# Nanobody variants against a nitrite reductase small subunit

Target, the small subunit of nitrite reductase (NAD(P)H) from Micrococcales: MSATWIPVCTMADLEVERGRAALIEGEQLALFLLSDGSVRAVSNLDPYSGAHVLSRGIVGSRTLVDGTEAPTISSPLHKQAWDLRTGVVLETQGKDDRSIPVFPVGVDGDRILIRWKETS

Starting nanobody (VHH): QVQLVETGGGLVQPGGSLRLSCTASGFTFKYSVMYWVRQAPGKGLEWLSGIGVYYDNKSYARSVKGRFTISRDNAKNTLYLQMNSLQPDDTAVYFCVKISYDTSSKGLKYYWGQGTQVTVSS

Computed backbone of the complex, before any changes:
């Protein structure tokens, strides 16, 4: 199982709780630096609207019934929301479930790397 | 109505392999995060693996990493678990699981298949 890690920016390029778009092989990703210092990467595509806008959304959190905290991203268009760790949709606004892709993030020194996809 | 049907279980000797399949209907499979979970006799549920949408982002429990491989075929609405190097403690009922969020209960809701039995024995 080989994986391709692609450097996309540095930690200094990110602002806490503000999204940043990145382009990898023609696909737009949204990167989020969270208040705990972690970085999450998801698709920038809002699957409900078809617009690449999730990097412009609102970072938040949601306490699930089991007591865990899920960091979230809410679309700026129609307020659907997703768990940034898993991509699972947490708020559909009455529509069907449409989860989003998530990508592993690595940090090497100050560089931020994305595991783009599994090649085998 | 969400429907998940697991197949591919059976009896296998230690060191052997099996491939489980889960055929899904009643929802848009390609948009769904999917898990494999097992339950050994007299034990609780054990999460084994998960797969994300579109780019096949995969995760594994440490107990199965390197031996099990999750995959999906969105054209066939089918989730797979390739299980290699099976040992007797892998004996369990294996379940395919769809993950949703239920706004009314404010918690995750899990849709389960009926399960398929895997037995690893000499």
């Amino acid at each position: 199982m080989s994986a391709t890690w692609i450097p996309v920016c540095t930690m200094a390029d990110l602002e806490v709780e503000r999204g940043r778009a990145a382009l990898i092989e023609g696909e737009q990703l949204a990167l989020f630096l969270l208040s705990d210092g972690s970085v999450r990467a998801v698709s920038n595509l809002d699957p409900y609207s078809g617009a690449h806008v999730l990097s412009r959304g609102i970072v938040g959190s949601r306490t699930l019934v089991d007591g865990t905290e899920a960091p979230t991203i809410s679309s700026p268009l129609h307020k659907q929301a997703w768990d940034l760790r898993t991509g699972v949709v947490l708020e559909t606004q009455g529509k069907d479930d449409r989860s989003i892709p998530v990508f592993p993030v690595g940090v090497d020194g100050d560089r931020i790397l994305i595991r783009w996809k599994e090649t085998s | 109505q969400v429907q998940l049907v697991e197949t591919g279980g059976g009896l296998v000797q230690p060191g052997g392999s099996l491939r489980l399949s889960c055929t899904a209907s009643g929802f848009t499979f390609k948009y769904s995060v999917m898990y494999w979970v097992r339950q050994a006799p007299g034990k609780g549920l054990e999460w084994l693996s998960g797969i994300g949408v579109y780019y096949d982002n995969k995760s594994y429990a440490r107990s199965v990493k390197g031996r099990f491989t999750i995959s999906r075929d969105n054209a066939k609405n089918t989730l797979y678990l390739q299980m290699n190097s099976l040992q007797p403690d892998d004996t369990a009922v294996y379940f395919c699981v769809k993950i949703s969020y239920d706004t009314s209960s404010k918690g995750l809701k899990y849709y389960w298949g009926q399960g398929t039995q895997v037995t690893v024995s000499s």

The site consists mostly of target loops. Binder Y31 and V33, in CDR1, rest on target R98 and V88 respectively, while CDR2 covers target S99 to V102. CDR3 makes polar contacts with target D97 and extends over target R62, L64, V65, V88 and L90. Residues are numbered sequentially along each chain, not by an antibody scheme.

All structures and binding outcomes here are computed predictions, not measurements.

## 1. S105T

With S105T, predicted affinity for the target decreases. Binder S105, in CDR3, only grazes target V65. Threonine keeps the hydroxyl and adds a methyl group, but the variant cannot be placed reliably on the target, and so marginal a contact does not explain the loss. The starting design remains the running best.

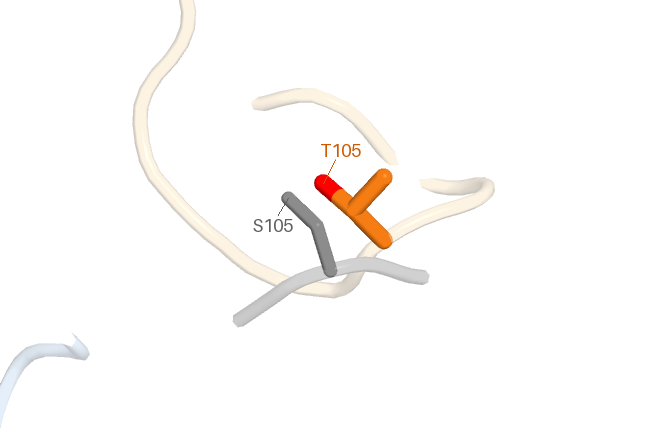
Binder edit S105T overlaid on the earlier pose, with the old side chain gray and the new one orange; target residues, blue in close-ups, are too distant to appear. In every panel, a dashed line is a polar contact in that particular model; some don't hold up in repeat predictions, and the text doesn't count them.

## 2. V53D and K106G

For V53D with K106G, the model expects binding to fall. Binder V53, in CDR2, sits against target S99, I100 and P101, and binder K106 forms a main-chain hydrogen bond with target V65. The variant's contacts are uncertain. Aspartate may bury a charge on a largely nonpolar patch, and glycine may loosen CDR3, but the effects cannot be separated. Neither edit is kept.

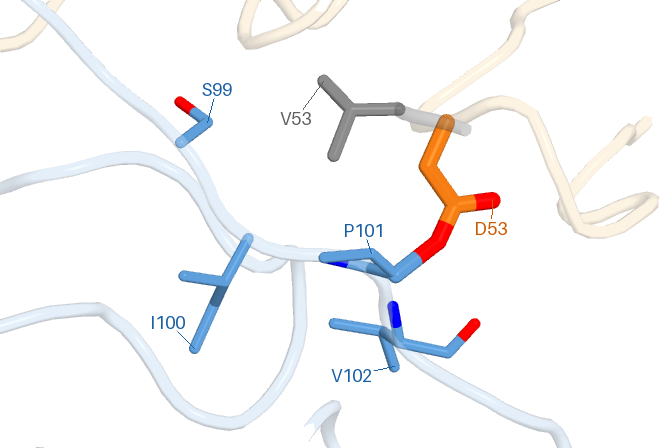
Binder edit V53D beside target S99, I100, P101 and V102.

## 3. V53I and Y55N

With V53I and Y55N applied, binding is predicted to be reduced. Isoleucine enlarges the binder side chain facing target S99 to P101, while asparagine replaces a CDR2 ring that lightly brushes target K117. No dependable pose emerges, so crowding at position 53 and loss of the ring both remain possible causes. Both edits are dropped.

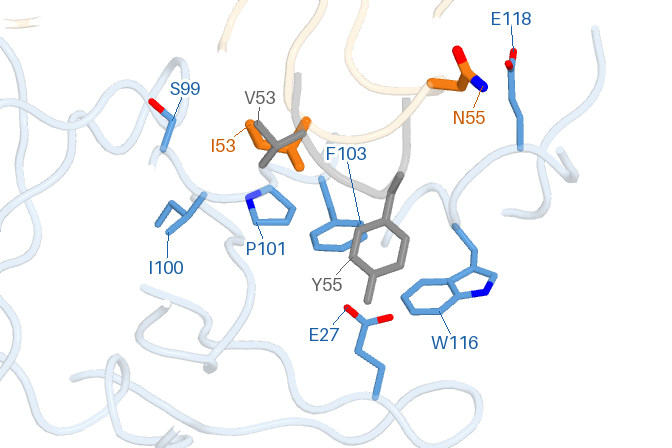
Binder edits V53I and Y55N among target E27, S99 to P101, F103, W116 and E118.

## 4. V53Y

With V53Y in place, the modelled binder underperforms the running best. The valine's fit against target S99, I100 and P101 gives way to no well-defined arrangement. Because this edit stands alone, the loss traces to binder position 53, where an aromatic ring is probably too bulky. Valine stays.

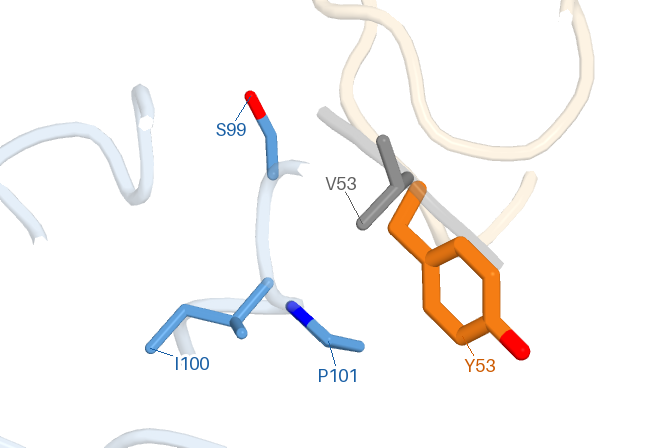
Binder edit V53Y beside target S99, I100 and P101.

## 5. Y31W and V53I

After Y31W and V53I, affinity is expected to decrease. Binder Y31 lies against target R98 and pairs its backbone with that of target S99, next to the patch under binder V53. Both replacements add bulk along this stretch and may disturb its fit, although the new geometry is unresolved. V53I also appears in trial 3, but neither trial isolates it. The pair is discarded.

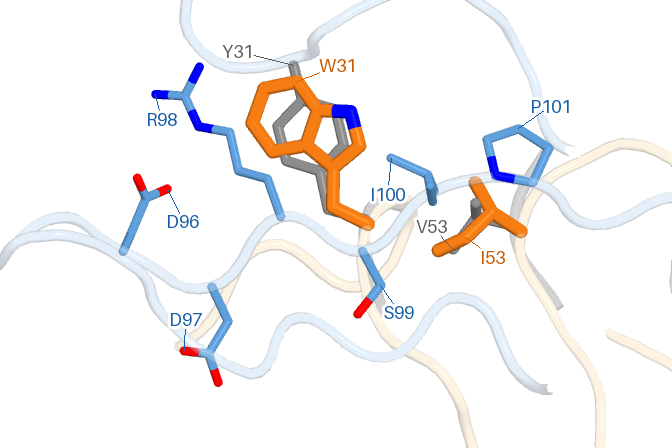
Binder edits Y31W and V53I along target D96 to P101.

## 6. Y54F

For Y54F, the model expects binding to rise. Binder position 54, in CDR2, leans on target P101 both before and after the edit, and an aromatic face suits proline's nonpolar ring. The tyrosine hydroxyl has no hydrogen bond to the target in this pose, so removing it may lower the cost of shedding water, though the contacts themselves show no gain. Y54F enters the running best.

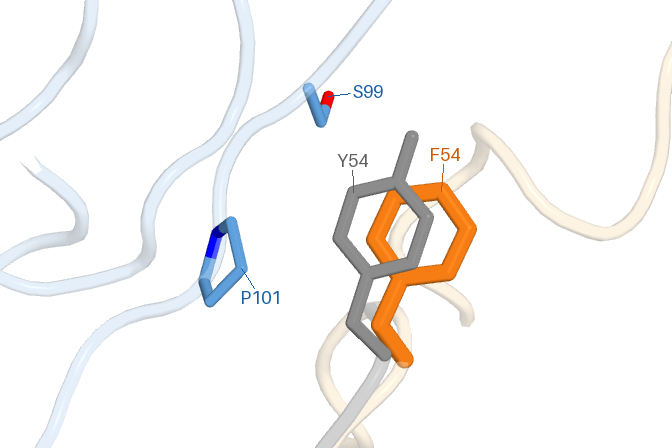
Binder edit Y54F beside target S99 and P101.

## 7. N57P

With N57P applied, computed binding is reduced. In the running best, binder N57 in CDR2 touches target V102 and hydrogen-bonds to its backbone. The variant has no trustworthy placement. Proline cannot donate a hydrogen bond and restricts the main chain, and either property could account for the loss. Asparagine is retained.

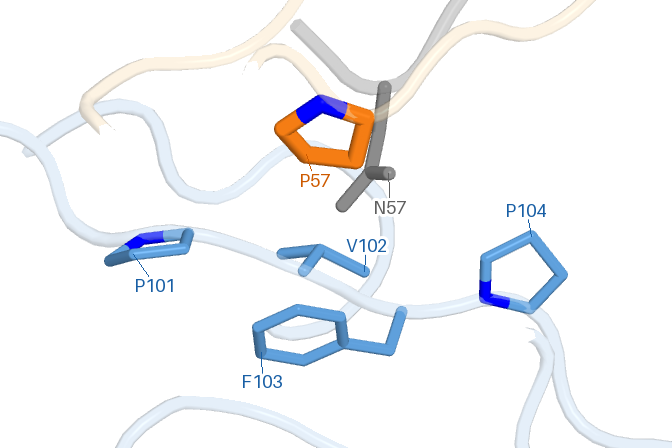
Binder edit N57P beside target P101, V102, F103 and P104.

## 8. Y101L

With Y101L in place, the binder is predicted to fall short of the running best. Binder Y101, in CDR3, lies across target L90 and E91, whereas the leucine's position is unclear. Leucine is hydrophobic but shorter and not flat, which suggests that this surface favors the reach or shape of the ring. The edit is dropped.

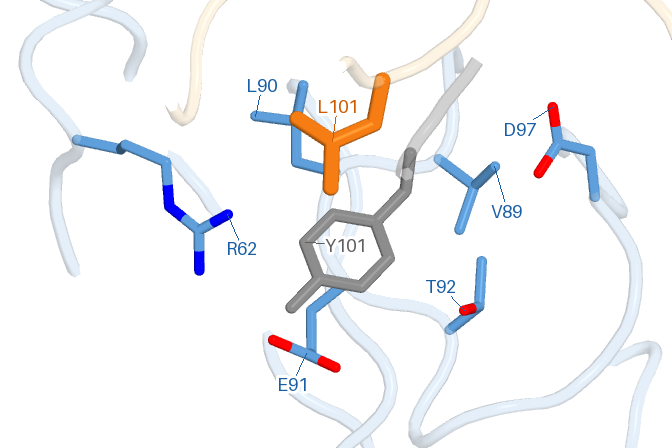
Binder edit Y101L among target R62, V89 to T92 and D97.

## 9. V33A and S100G

With V33A and S100G together, predicted affinity decreases sharply. Binder V33 covers target V88, and binder S100 hydrogen-bonds to target D97. Alanine shortens the nonpolar side chain, and glycine removes the hydroxyl while making CDR3 more flexible. No credible pose results. Weakening CDR1 and CDR3 at once may explain the size of the loss, but each edit's share is unknown. Neither is carried forward.

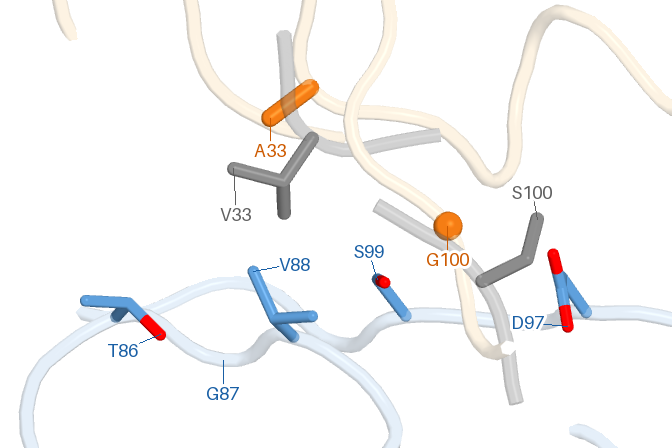
Binder edits V33A and S100G near target T86 to V88, D97 and S99.

## 10. V53L and Y110N

For V53L with Y110N, the model expects weaker binding. Leucine changes the length and branching of the binder side chain on target S99 to P101. Asparagine removes the ring that binder Y110, in CDR3, sets against target V65. Either could spoil nonpolar packing, and the modelled complex is too uncertain to say which. The running best is unchanged.

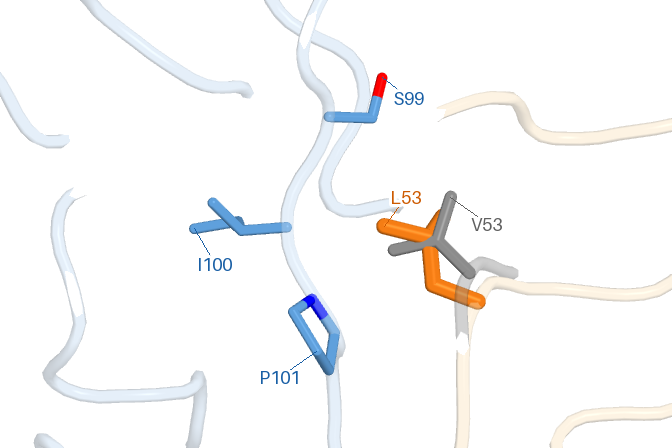
Binder edit V53L beside target S99, I100 and P101.

## 11. T103K

With T103K applied, binding is predicted to be enhanced. Binder T103, in CDR3, only skims target T92 and G94, and the lysine makes no persistent target contact, so the contacts do not explain the gain. Longer-range attraction to acidic target residues such as E91 is one possibility. T103K joins Y54F in the running best.

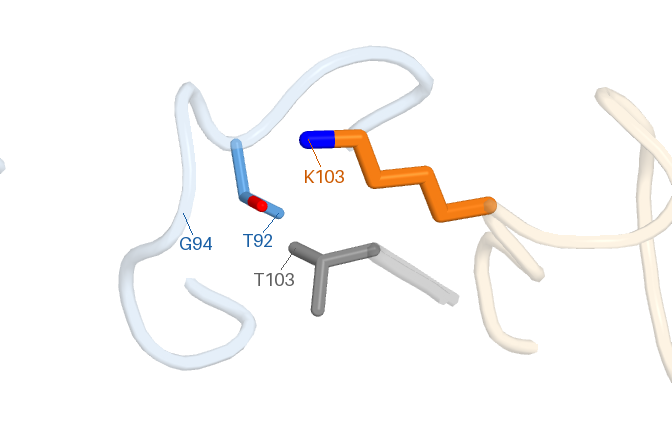
Binder edit T103K near target T92 and G94.

## 12. S105T

With S105T in place, the modelled binder roughly matches the running best. Threonine, like serine, makes only glancing contact with target V65. The same edit is unfavorable in trial 1, so its effect may depend on the surrounding sequence or reflect variability in the prediction. Serine stays in the running best.

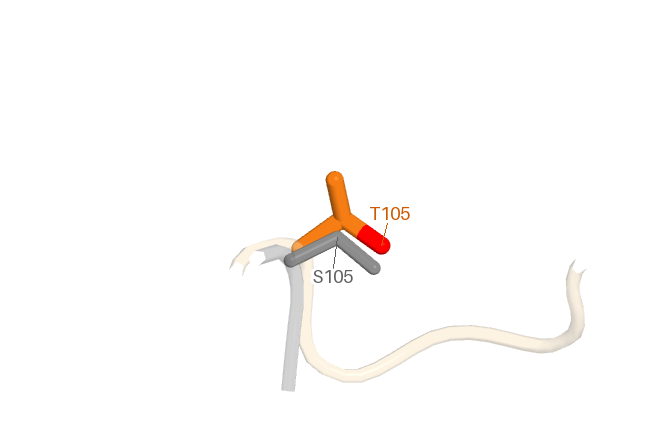
Binder edit S105T, with no target residue near enough to be drawn.

## 13. L108W

After L108W, affinity for the target is expected to increase. Binder L108, in CDR3, reaches only target L64, whereas tryptophan spans target L64, V88 and L90. Binder I99 meanwhile loses its contact with target V88. The broad indole probably covers this hydrophobic patch well enough to outweigh that loss. L108W is carried forward with Y54F and T103K.

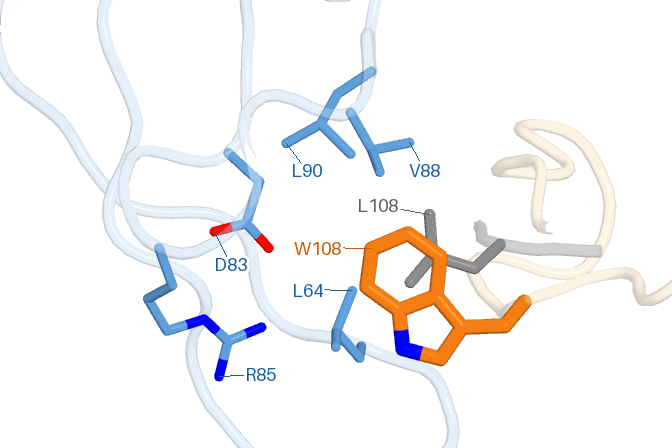
Binder edit L108W among target L64, D83, R85, V88 and L90.

## 14. V53Y and K58R

For V53Y with K58R, the model expects binding to fall steeply. In the running best, binder V53 rests on target S99 and I100, while binder K58, also in CDR2, has a backbone hydrogen bond to target R115 and touches target E118. The variant finds no reliable binding mode. Tyrosine may crowd position 53, as inferred in trial 4, but arginine could contribute despite preserving the charge. Both edits are discarded.

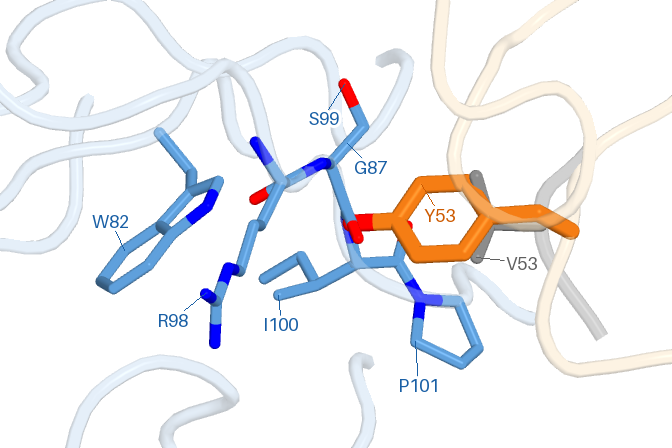
Binder edit V53Y overlaid on the earlier pose, with target W82, G87 and R98 to P101.

## 15. F54Y and S105T

With F54Y and S105T applied, predicted binding is enhanced. Binder F54 touches only target P101, but the restored tyrosine runs along target P101 to P104 and hydrogen-bonds to the backbone of target R115 and K117. Binder T105 still only grazes target V65.

Neighboring contacts shift too. Binder Y55 leaves target E27 and P101 and hydrogen-bonds to the backbone of target K117. Binder D56 gains a salt bridge with target R115 and contact with target K117. This suggests that CDR2 settles differently and gives the hydroxyl partners, which could reconcile the result with trial 6. Neither edit is tested alone on this background, however, so neither takes sole credit. Both are kept.

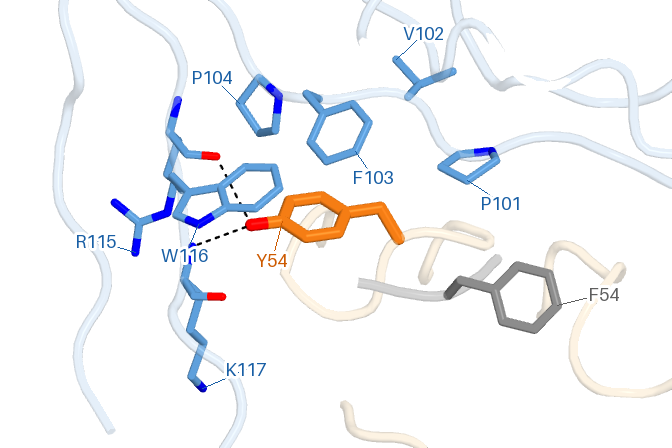
Binder edit F54Y beside target P101 to P104 and R115 to K117.

## The overall best design

The best design is the variant from trial 15: QVQLVETGGGLVQPGGSLRLSCTASGFTFKYSVMYWVRQAPGKGLEWLSGIGVYYDNKSYARSVKGRFTISRDNAKNTLYLQMNSLQPDDTAVYFCVKISYDKSTKGWKYYWGQGTQVTVSS

It differs from the start by T103K, S105T and L108W, since position 54 has returned to tyrosine. It is predicted to bind far better than the start, and its interface is modelled with confidence. In this complex, binder K103 forms a salt bridge with target E91.

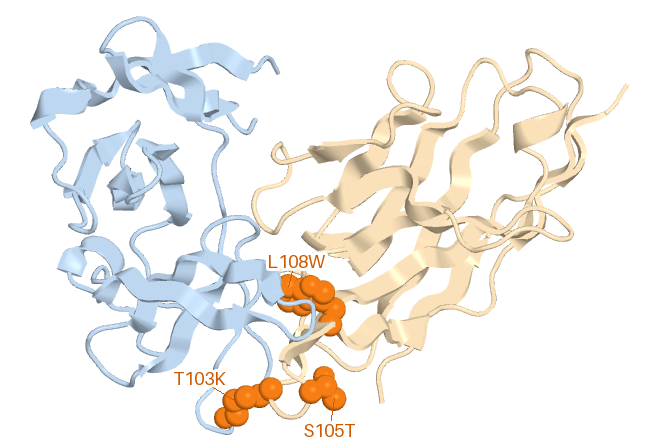
The whole final complex, with the target pale blue, the binder pale orange and the side chains changed by T103K, S105T and L108W as orange spheres.

## What the target wants from a binder

The predictions favor aromatic cover from CDR3, with tryptophan at binder position 108 over target L64, V88 and L90, and tyrosine at 101 against target R62 and L90. Nearby acidic groups suit positive or hydrogen-bonding partners: binder K98 and S100 for target D97, and binder K103 for target E91. Binder position 105 is peripheral and shows no consistent preference.

Along target R98 to P104, the favored binder keeps Y31, a compact valine at 53, an aromatic ring at 54 and a hydrogen-bonding asparagine at 57. Tyrosine appears to suit position 54 when it can reach the target backbone at R115 and K117, with binder D56 paired to target R115. Phenylalanine is favored in the starting background, where those bonds are absent.

The predictions argue against replacing binder V53, since every variant with a larger or charged residue there fares worse, although only tyrosine is tested alone. They also disfavor proline at binder position 57, leucine at 101 and, strongly, trimming binder V33 and S100 together.